# Reading a Mixed Surface: A Small Helical Binder on a Lipocalin-like Domain

How does one small protein cover a patch that is greasy in one place, aromatic in the next, positively charged beside that, and edged by loops with exposed backbone? Each kind of surface asks for a different partner, and a side chain that suits one may be wasted a few ångströms away.

The target is a lipocalin-like domain-containing protein from a Rhodospirillaceae bacterium. The binder is a 67-residue minibinder. Every structure and every outcome here was computed by a prediction model; nothing was measured in the lab.

Target sequence: MPRFLSRLCVLLLFWSGSAIAADLDLAAFEGVWQGNAVSESAVSANFQLTSRDIDVTVRADGQGGFGIVWNTVQRQKGDPSNPRSKLKSTTMQFTPVRAGVWRSTNNGEPLTSPTPYAWAYVMERTLQIVTLQIYADGRHETQIYRRTLSGTGMALEFARNVDGEQVRQASGRLIKVAK

Starting binder: MKKRMKRKIKKAEKLIEELEDLGANPKRVKTIKKLLKVAMGNERSLDFLIDIAEDALAFLKKKKKKQ

Backbone model:
């Protein structure tokens, strides 16, 4: 039945081409990305939205892991002669657990180290990082970072939760400015 | 509930029990148990808790061997 085998091969190729919602590789997220974000804090008397410039750099490390750095750059309105400087910088380094899943490097017992446990995965077009810290008294904090590729850009989402209550969120959009 | 989710829930429960047996902080264990209850409907959340629990367990076993 050579024609039957031929038709089966064609059906497999067609089925694969029409049914794929595959996870992107980490390489798709690499590069230098710039844009802005709006952040909302639930802390105290100043429930205000802030707008900040964000730089995100993602780099594979050549060992199956990756590093990510993001910087929040606050722009001073109305003074074009004032050079901007970084206000905050966050760095995370990840090693692979399995295909499409990474964990942060850490130097101690998970959940008891002063550094939160971080776990990352890619699903479709989103690189998501989740952190968890459980304090000795049983309180816990989670942070969720989503980076979703859309067209030529990257959408950012962030949430910080303490004991299940969201205490901060941010969202924004970036474009790729360098490899 | 699907068989894969049920197996992951049982695996997480067993790992948490092993953490208790190795002397993990009872307040942290209580919090992990609460997080498991929230995670039962979400496979990614289960995977996260399992990976954390496995890493915590490995650390405690390594620490015990050095004593």

On the target, strands supply R98, R103, Y117, W119, Y121, V130, L132 and I134, while loops supply E109 to P114 and A136 to D137. The binder meets them mostly with helices 2 and 3. In each round, mutations are made to the parent, the best design so far.

## The charged and aromatic strands

Problem: Round 1 combines K27R on helix 2 with D51E on helix 3. Both keep their charge and change only shape and length. Is charge alone enough?

Solution: The pair is disfavored by the calculation, and the parent stays. D51 had a salt bridge with the target's R98 and a hydrogen bond to its W119; E51 only packs against W119. The binder's D47 picks up R98 instead, and R27 still lies against the target's D137, as K27 did. The longer glutamate probably places its charge less well here, though the two mutations were not separated.

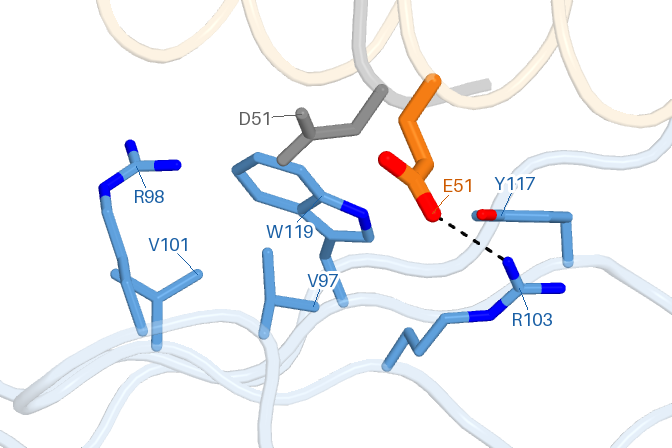
Close-up of D51E with target residues R98, R103, Y117 and W119; the old side chain is gray, the new one orange and the target blue. Here and below, any dashes link polar atoms that lie close in one sampled model; only those that persist from model to model count as bonds in the text.

Problem: Round 2 makes K27G and I32M on helix 2 and R44V at the start of helix 3. Can these positions do with less charge and a different shape?

Solution: This trio is predicted to weaken binding, so the parent is kept. K27 had packed on the target's D137, while G27 has only marginal contact with G138. R44 had covered Y121, which V44 scarcely reaches. M32 still sits on L111 and I134, as I32 did. The two shortened side chains may simply leave too much surface uncovered.

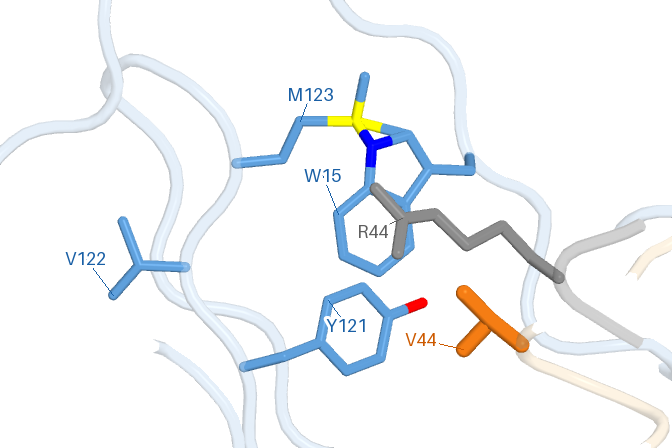
Close-up of R44V with target residues W15, Y121, V122 and M123.

Problem: Round 3 tries I32L and R44I. Does a branched, greasy side chain suit position 44, and does the shape of the one at 32 matter?

Solution: The prediction calls it roughly a draw, and the parent is unchanged. I44 packs on the target's W119 and Y121, where R44 had only Y121. L32 holds L111 and I134 more loosely than I32 did. Nearby, D55 loses its salt bridge with R103, while D51 moves from R98 to R103 and D47 takes up R98. Gains and losses plausibly cancel.

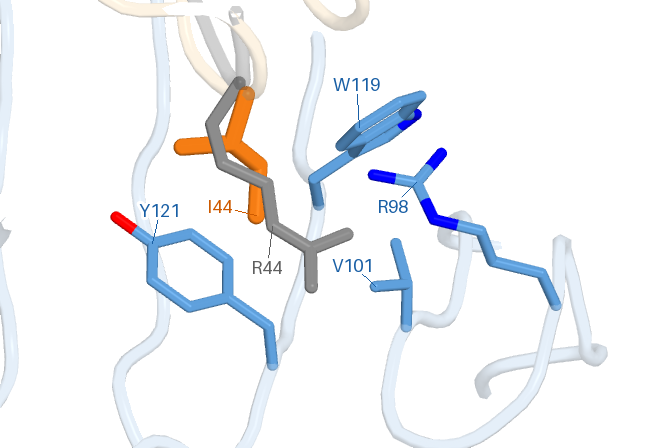
Close-up of R44I with the old binder laid onto the new pose, and target residues R98, V101, W119 and Y121.

## The loop backbone beside helix 2

Problem: Round 4 brings K27M and R28Y on helix 2 together with D51N on helix 3. What happens when three charged positions become neutral?

Solution: The design comes out far behind in the prediction, and the parent stands. R28's side chain had hydrogen-bonded to the target backbone at L111, I134 and Y135; Y28 only packs nearby. N51 loses the salt bridge with R98 but gains a hydrogen bond to Y121, and M27 rests on G138 instead of D137. The loss of charged partners is a likely factor, but the whole pose shifts, so no single mutation can be blamed.

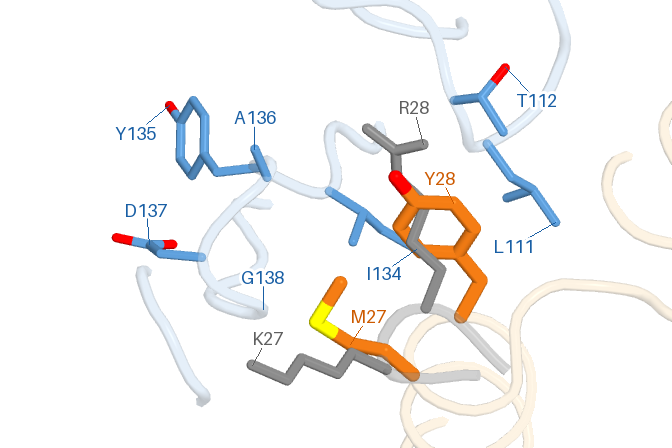
Close-up of R28Y and K27M with target residues L111, I134, Y135 and D137.

Problem: Round 5 puts tyrosine at three places: K27Y, R28Y and F59Y. Can an aromatic ring with a polar tip serve all of them?

Solution: It is predicted to bind more weakly than the parent, which carries on. Y28 touches only the target's P110, without R28's hydrogen bonds to the loop backbone. Y27 stays on D137 and adds G138, and Y59 remains against E109, like F59. The pose shifts again, and T31 loses its hydrogen bond to the backbone of G138. Tyrosine's lack of positive charge may matter most at 28, but that is not isolated.

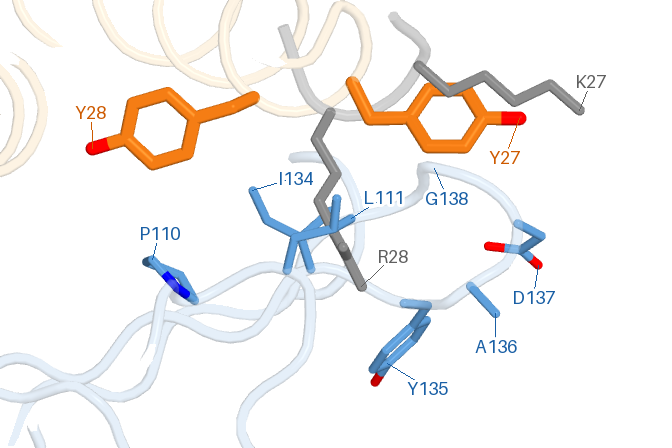
Close-up of R28Y and K27Y with target residues P110, L111, I134 and D137.

## Helices 2 and 3 across the strands

Problem: Round 6 changes helix 3 twice, with F48D and D51E. Can an acid replace a large aromatic side chain in the middle of the site?

Solution: The calculation strongly disfavors it, and the parent remains. F48 had packed on the target's Y117, W119, V130 and L132. D48 keeps only W119, with hydrogen bonds to W119 and Y121. E51 has just marginal contacts and no salt bridge, in place of D51's bond with R98. One reading is that D48 gives up broad packing without finding a positive partner.

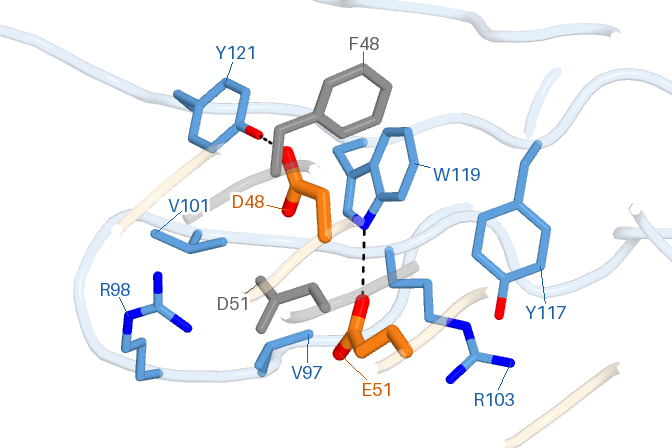
Close-up of F48D and D51E with target residues R98, R103, Y117, W119 and Y121.

Problem: Round 7 pairs R28L with L35I, both on helix 2. Can position 28 work with a purely greasy side chain?

Solution: No real difference is predicted, and the parent is retained. L28 packs on the target's L111 and I134 but makes none of R28's backbone hydrogen bonds. I35 covers L132 and H140 just as L35 did. As the pose shifts, K27 gains a hydrogen bond to the backbone of A136 and K34 a salt bridge with D163. These new polar contacts may make up for those lost at 28.

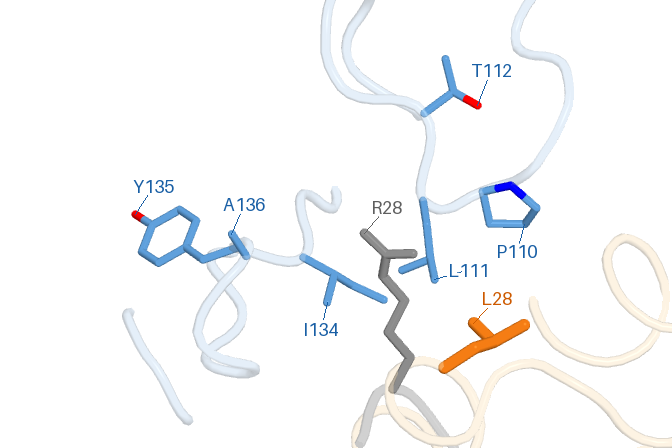
Close-up of R28L with target residues P110, L111, I134 and Y135.

Problem: Round 8 makes F48Y and F59N on helix 3. Does a little polarity help at these two aromatic positions?

Solution: The two designs are predicted to be about equal, so the parent keeps its place. Y48 packs only on the target's W119, having given up Y117, V130 and L132. N59 replaces F59's packing on E109 with a hydrogen bond to the same residue, and D55 and A56 now touch E109 too. New contacts at the loop may offset the thinner packing on the strands.

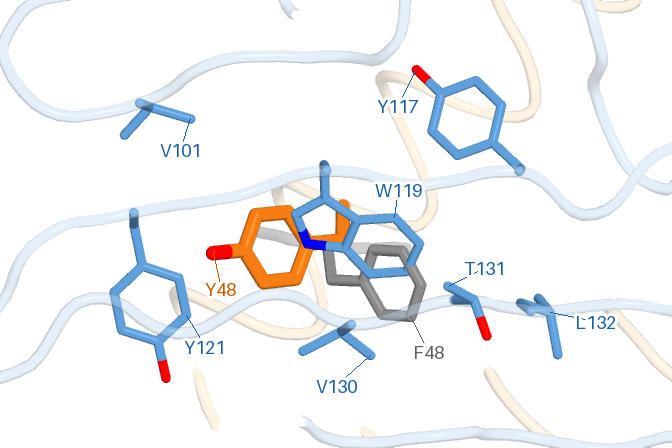
Close-up of F48Y with target residues Y117, W119, V130 and L132.

Problem: Round 9 tests R28F and R44Y. Can two aromatic side chains take over from two arginines?

Solution: This version falls far behind in the prediction, and the parent is not replaced. F28 packs on the target's P110 and L111 without any hydrogen bond to the loop backbone. Y44 keeps Y121 and adds M123. The pose moves, and T31 loses its hydrogen bond to G138. Since Y44 holds its ground, the polar losses along the loop look the likelier cause, though this round cannot prove it.

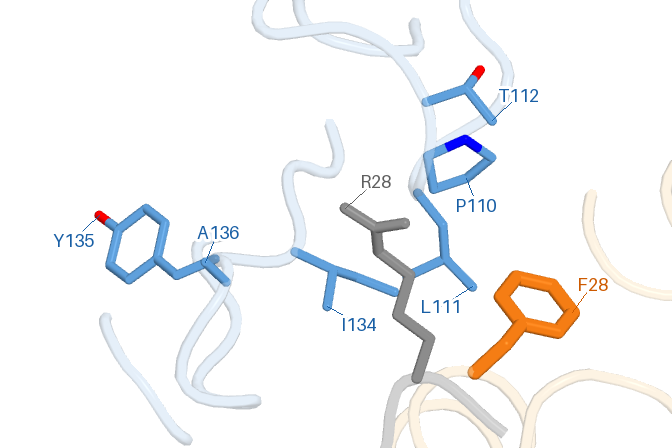
Close-up of R28F with target residues P110, L111, I134 and Y135.

Problem: Round 10 enlarges two side chains, with L35F on helix 2 and D55E on helix 3. Is there room for more bulk?

Solution: The larger pair comes out behind in the prediction, and the parent holds. Yet F35 still packs on the target's L132 and H140, and E55 keeps D55's salt bridge with R103 and hydrogen bond to Y117 while adding P110. The only listed loss is I52's packing on L132. The contacts do not really explain the result; crowding is possible.

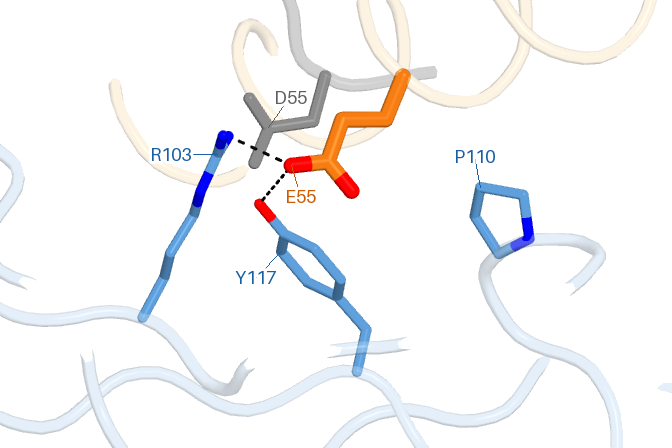
Close-up of D55E with target residues R103, P110 and Y117.

## The W119 strand and its neighbors

Problem: Round 11 combines R28K on helix 2 with S45N and F48E on helix 3. Can lysine stand in for arginine, and can the middle of helix 3 become more polar?

Solution: The trio is predicted to strengthen binding, and it becomes the new parent. K28 hydrogen-bonds to the target backbone at P110, S113 and I134. S45 had no steady contact, whereas N45 hydrogen-bonds to W119 and Y121. E48 gives up F48's packing on V130 and L132 for salt bridges with R98 and R103. The pose shifts, and N42 gains a hydrogen bond to Y121. Better charge pairing around the two arginines is a plausible reason, but the three mutations share the credit.

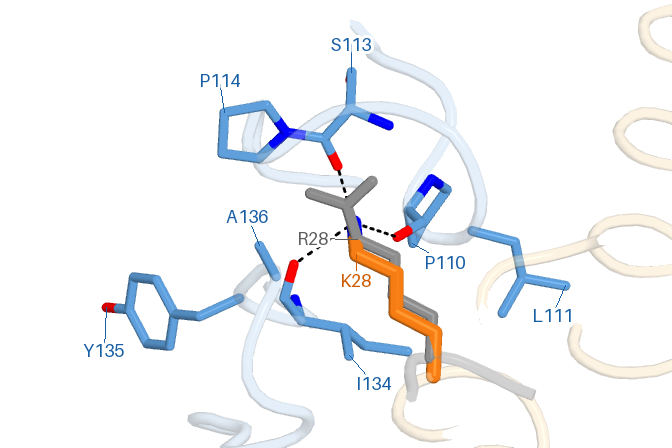
Close-up of R28K with target residues P110, L111, S113, I134 and Y135.

Problem: Round 12 makes R44Y and D51H on this new parent. Are a positive charge at 44 and a negative one at 51 still needed?

Solution: The double mutant is favored by the calculation and is carried forward. R44 had a salt bridge with the target's D23; Y44 drops it but packs on V101, Y121 and M123. D51 had salt bridges with R98 and R103, while H51 keeps a hydrogen bond to R103. An aromatic side chain probably suits the surface around Y121, though the share of each mutation is unknown.

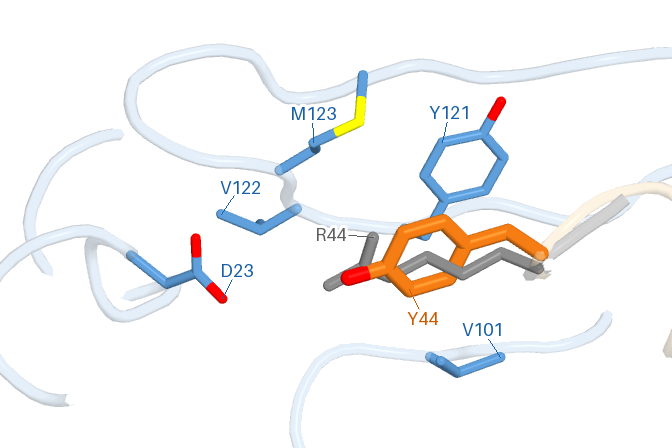
Close-up of R44Y with target residues D23, V101, Y121 and M123.

## The turn into helix 3

Problem: Round 13 makes L19R on helix 1 and N42Q in the loop before helix 3. Does one extra carbon matter at 42, and can 19 carry a charge?

Solution: Predicted binding is much weaker, and the parent survives. N42's hydrogen bond to the target's Y121 disappears, and Q42 has no steady contact. R19 actually packs on L111, which L19 only grazed. Glutamine's extra length may misplace its polar end, but the listed contacts seem too small a change to explain so large a drop.

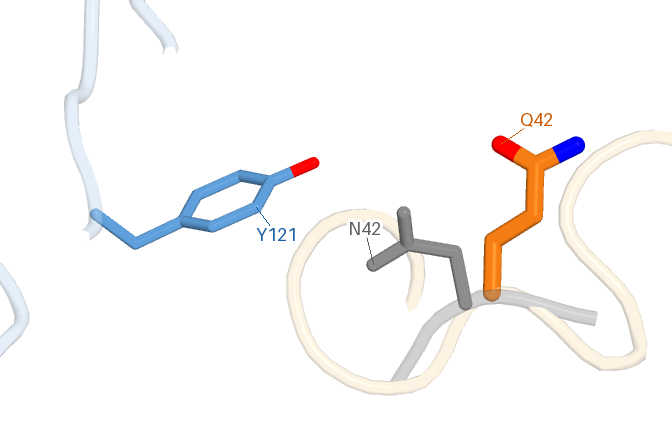
Close-up of N42Q with target residue Y121.

Problem: Round 14 changes three positions: K28Q, N45I and H51W. Can neutral or greasier side chains do these jobs?

Solution: The calculation disfavors the set, and the parent remains. Q28 still hydrogen-bonds to the target backbone, at L111, I134 and Y135. W51 trades H51's hydrogen bond to R103 for one to Y117. I45 packs on W119 and V130 but loses both of N45's hydrogen bonds, and N42 loses its own to Y121. Isoleucine's inability to hydrogen-bond through its side chain is a reasonable suspect.

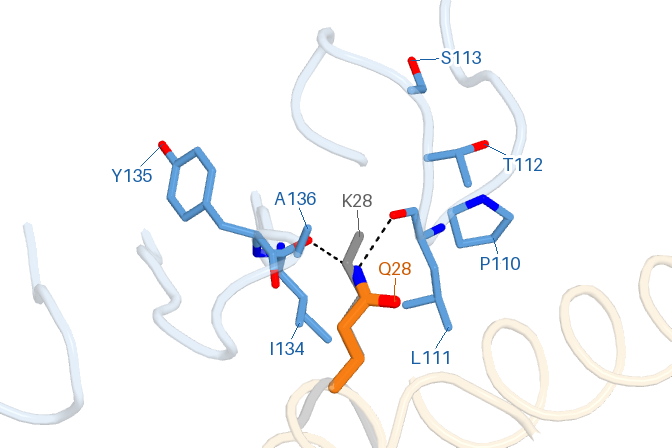
Close-up of K28Q with target residues L111, S113, I134 and Y135.

## Around L111 and the loop backbone

Problem: Round 15 sets K27Y and K28R on helix 2 beside A56G on helix 3. Are lysine and arginine interchangeable at 28, and is A56's methyl group needed?

Solution: The prediction barely separates this design from the parent, which is kept. R28 makes the same backbone hydrogen bonds as K28, to the target's P110, S113 and I134, and packs more widely. Y27 stays on D137. G56 only grazes L111, where A56 had packed. Arginine and lysine share a positive charge and a long reach, which fits the small effect.

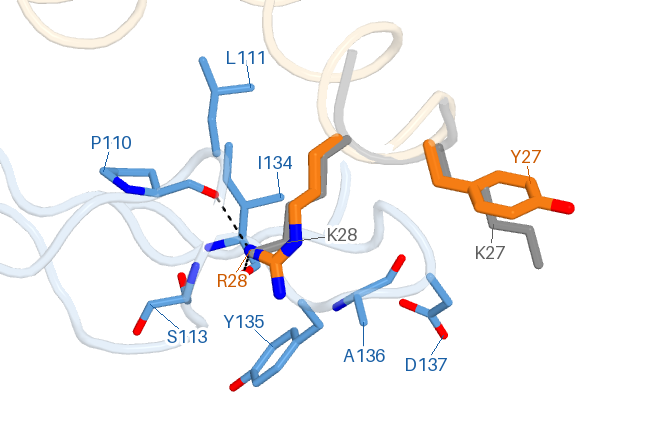
Close-up of K28R and K27Y with target residues P110, S113, I134 and D137.

Problem: Round 16 introduces K28E, N42H and F59L. What if the charge at 28 is reversed while two edge contacts change?

Solution: The result is far behind in the prediction, and the parent is untouched. E28 packs on the target's T112, I134 and A136 but makes none of K28's backbone hydrogen bonds. H42 packs on Y121 and M123 without N42's hydrogen bond, and L59 loses F59's contact with T112. The reversed charge is probably a poor fit for the loop backbone, though all three positions lose something.

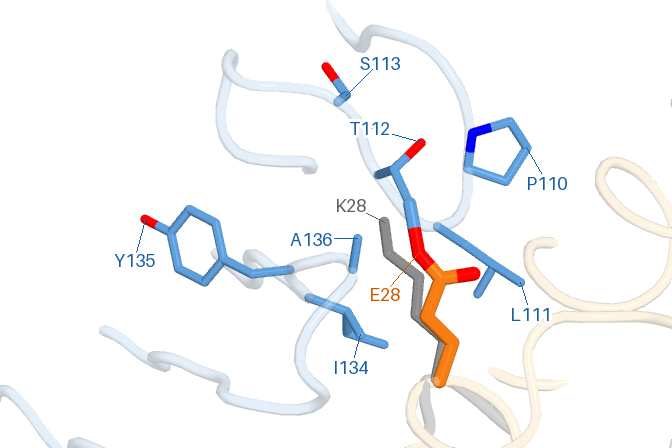
Close-up of K28E with target residues P110, S113, I134 and Y135.

Problem: Round 17 repeats K27Y and K28R, now with K66A near the end of helix 3. Does the tail matter?

Solution: Again there is little to choose between the two, and the parent stays. Neither K66 nor A66 has a steady contact with the target. R28 keeps the hydrogen bonds to P110, S113 and I134, and Y27 still packs on D137. That fits a swap of like for like at 28 and a tail outside the interface.

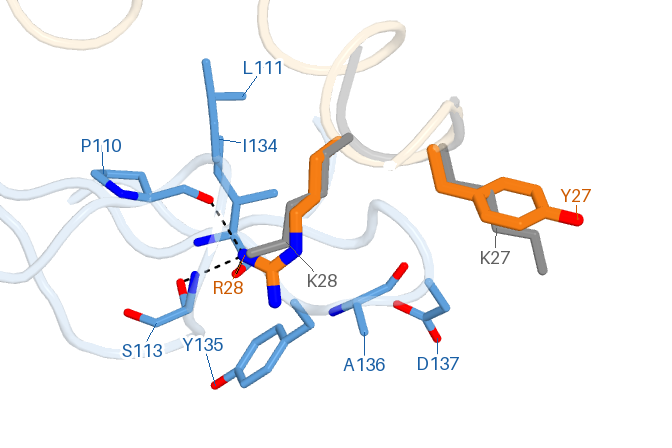
Close-up of K28R and K27Y with target residues L111, S113, I134 and D137.

Problem: Round 18 trims helix 1 with L19A and fills out helix 3 with A56V. Can bulk be moved from one helix to the other around L111?

Solution: The swap is predicted to bind more weakly, and the parent is final. V56 packs on the target's E109 and L111, but I52 loses L111, K28 loses its hydrogen bond to S113, and H51 loses the one to R103. A19 has no steady contact. The bulkier valine may push its neighbors out of place, though L19A could contribute.

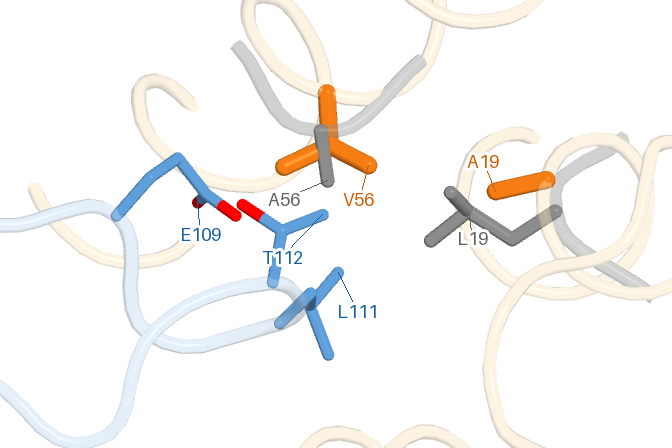
Close-up of A56V and L19A with target residues E109, L111 and T112.

## The final design

The best design is the parent from round 12. It differs from the start by R28K, R44Y, S45N, F48E and D51H, and it is predicted to bind more tightly than the start.

Final binder: MKKRMKRKIKKAEKLIEELEDLGANPKKVKTIKKLLKVAMGNEYNLDELIHIAEDALAFLKKKKKKQ

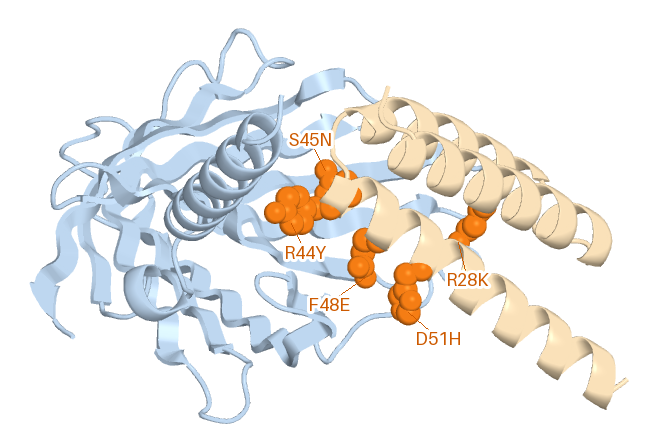
The whole final complex, with the target in pale blue, the binder in pale orange and the side chains that differ from the start as orange spheres.

## What this target wants from a binder

At position 28, beside the target's loop backbone, the predictions favor a long, positively charged side chain, and lysine and arginine look equivalent. Leucine once held level, but tyrosine, phenylalanine and glutamate all appeared in designs that fell behind.

Around R98 and R103, they favor well-placed acids. D47 pairs with R98 and E48 with R103 in the final model. Reach seems to matter: aspartate at 48 found no such partner, although D51E changed in the same round. With those acids present, histidine at 51 is accepted.

Near W119 and Y121, the predictions favor asparagine at 45 and 42, where it can hydrogen-bond, and tyrosine at 44, where it can pack. Y44 also appeared in a losing design, alongside R28F, so its value may depend on its surroundings. Both replacements for N42 came in designs that fell far behind, always with other mutations.

Around L111, L132 and I134, the greasy side chains I32, L35 and I52 do the covering, and A56 is best left small. What the predictions advise against is a negative charge or an aromatic ring at 28, the loss of polar groups at 42 and 45, and extra bulk at 56. Most of these mutations were tested in company, so each lesson is a lead to test alone.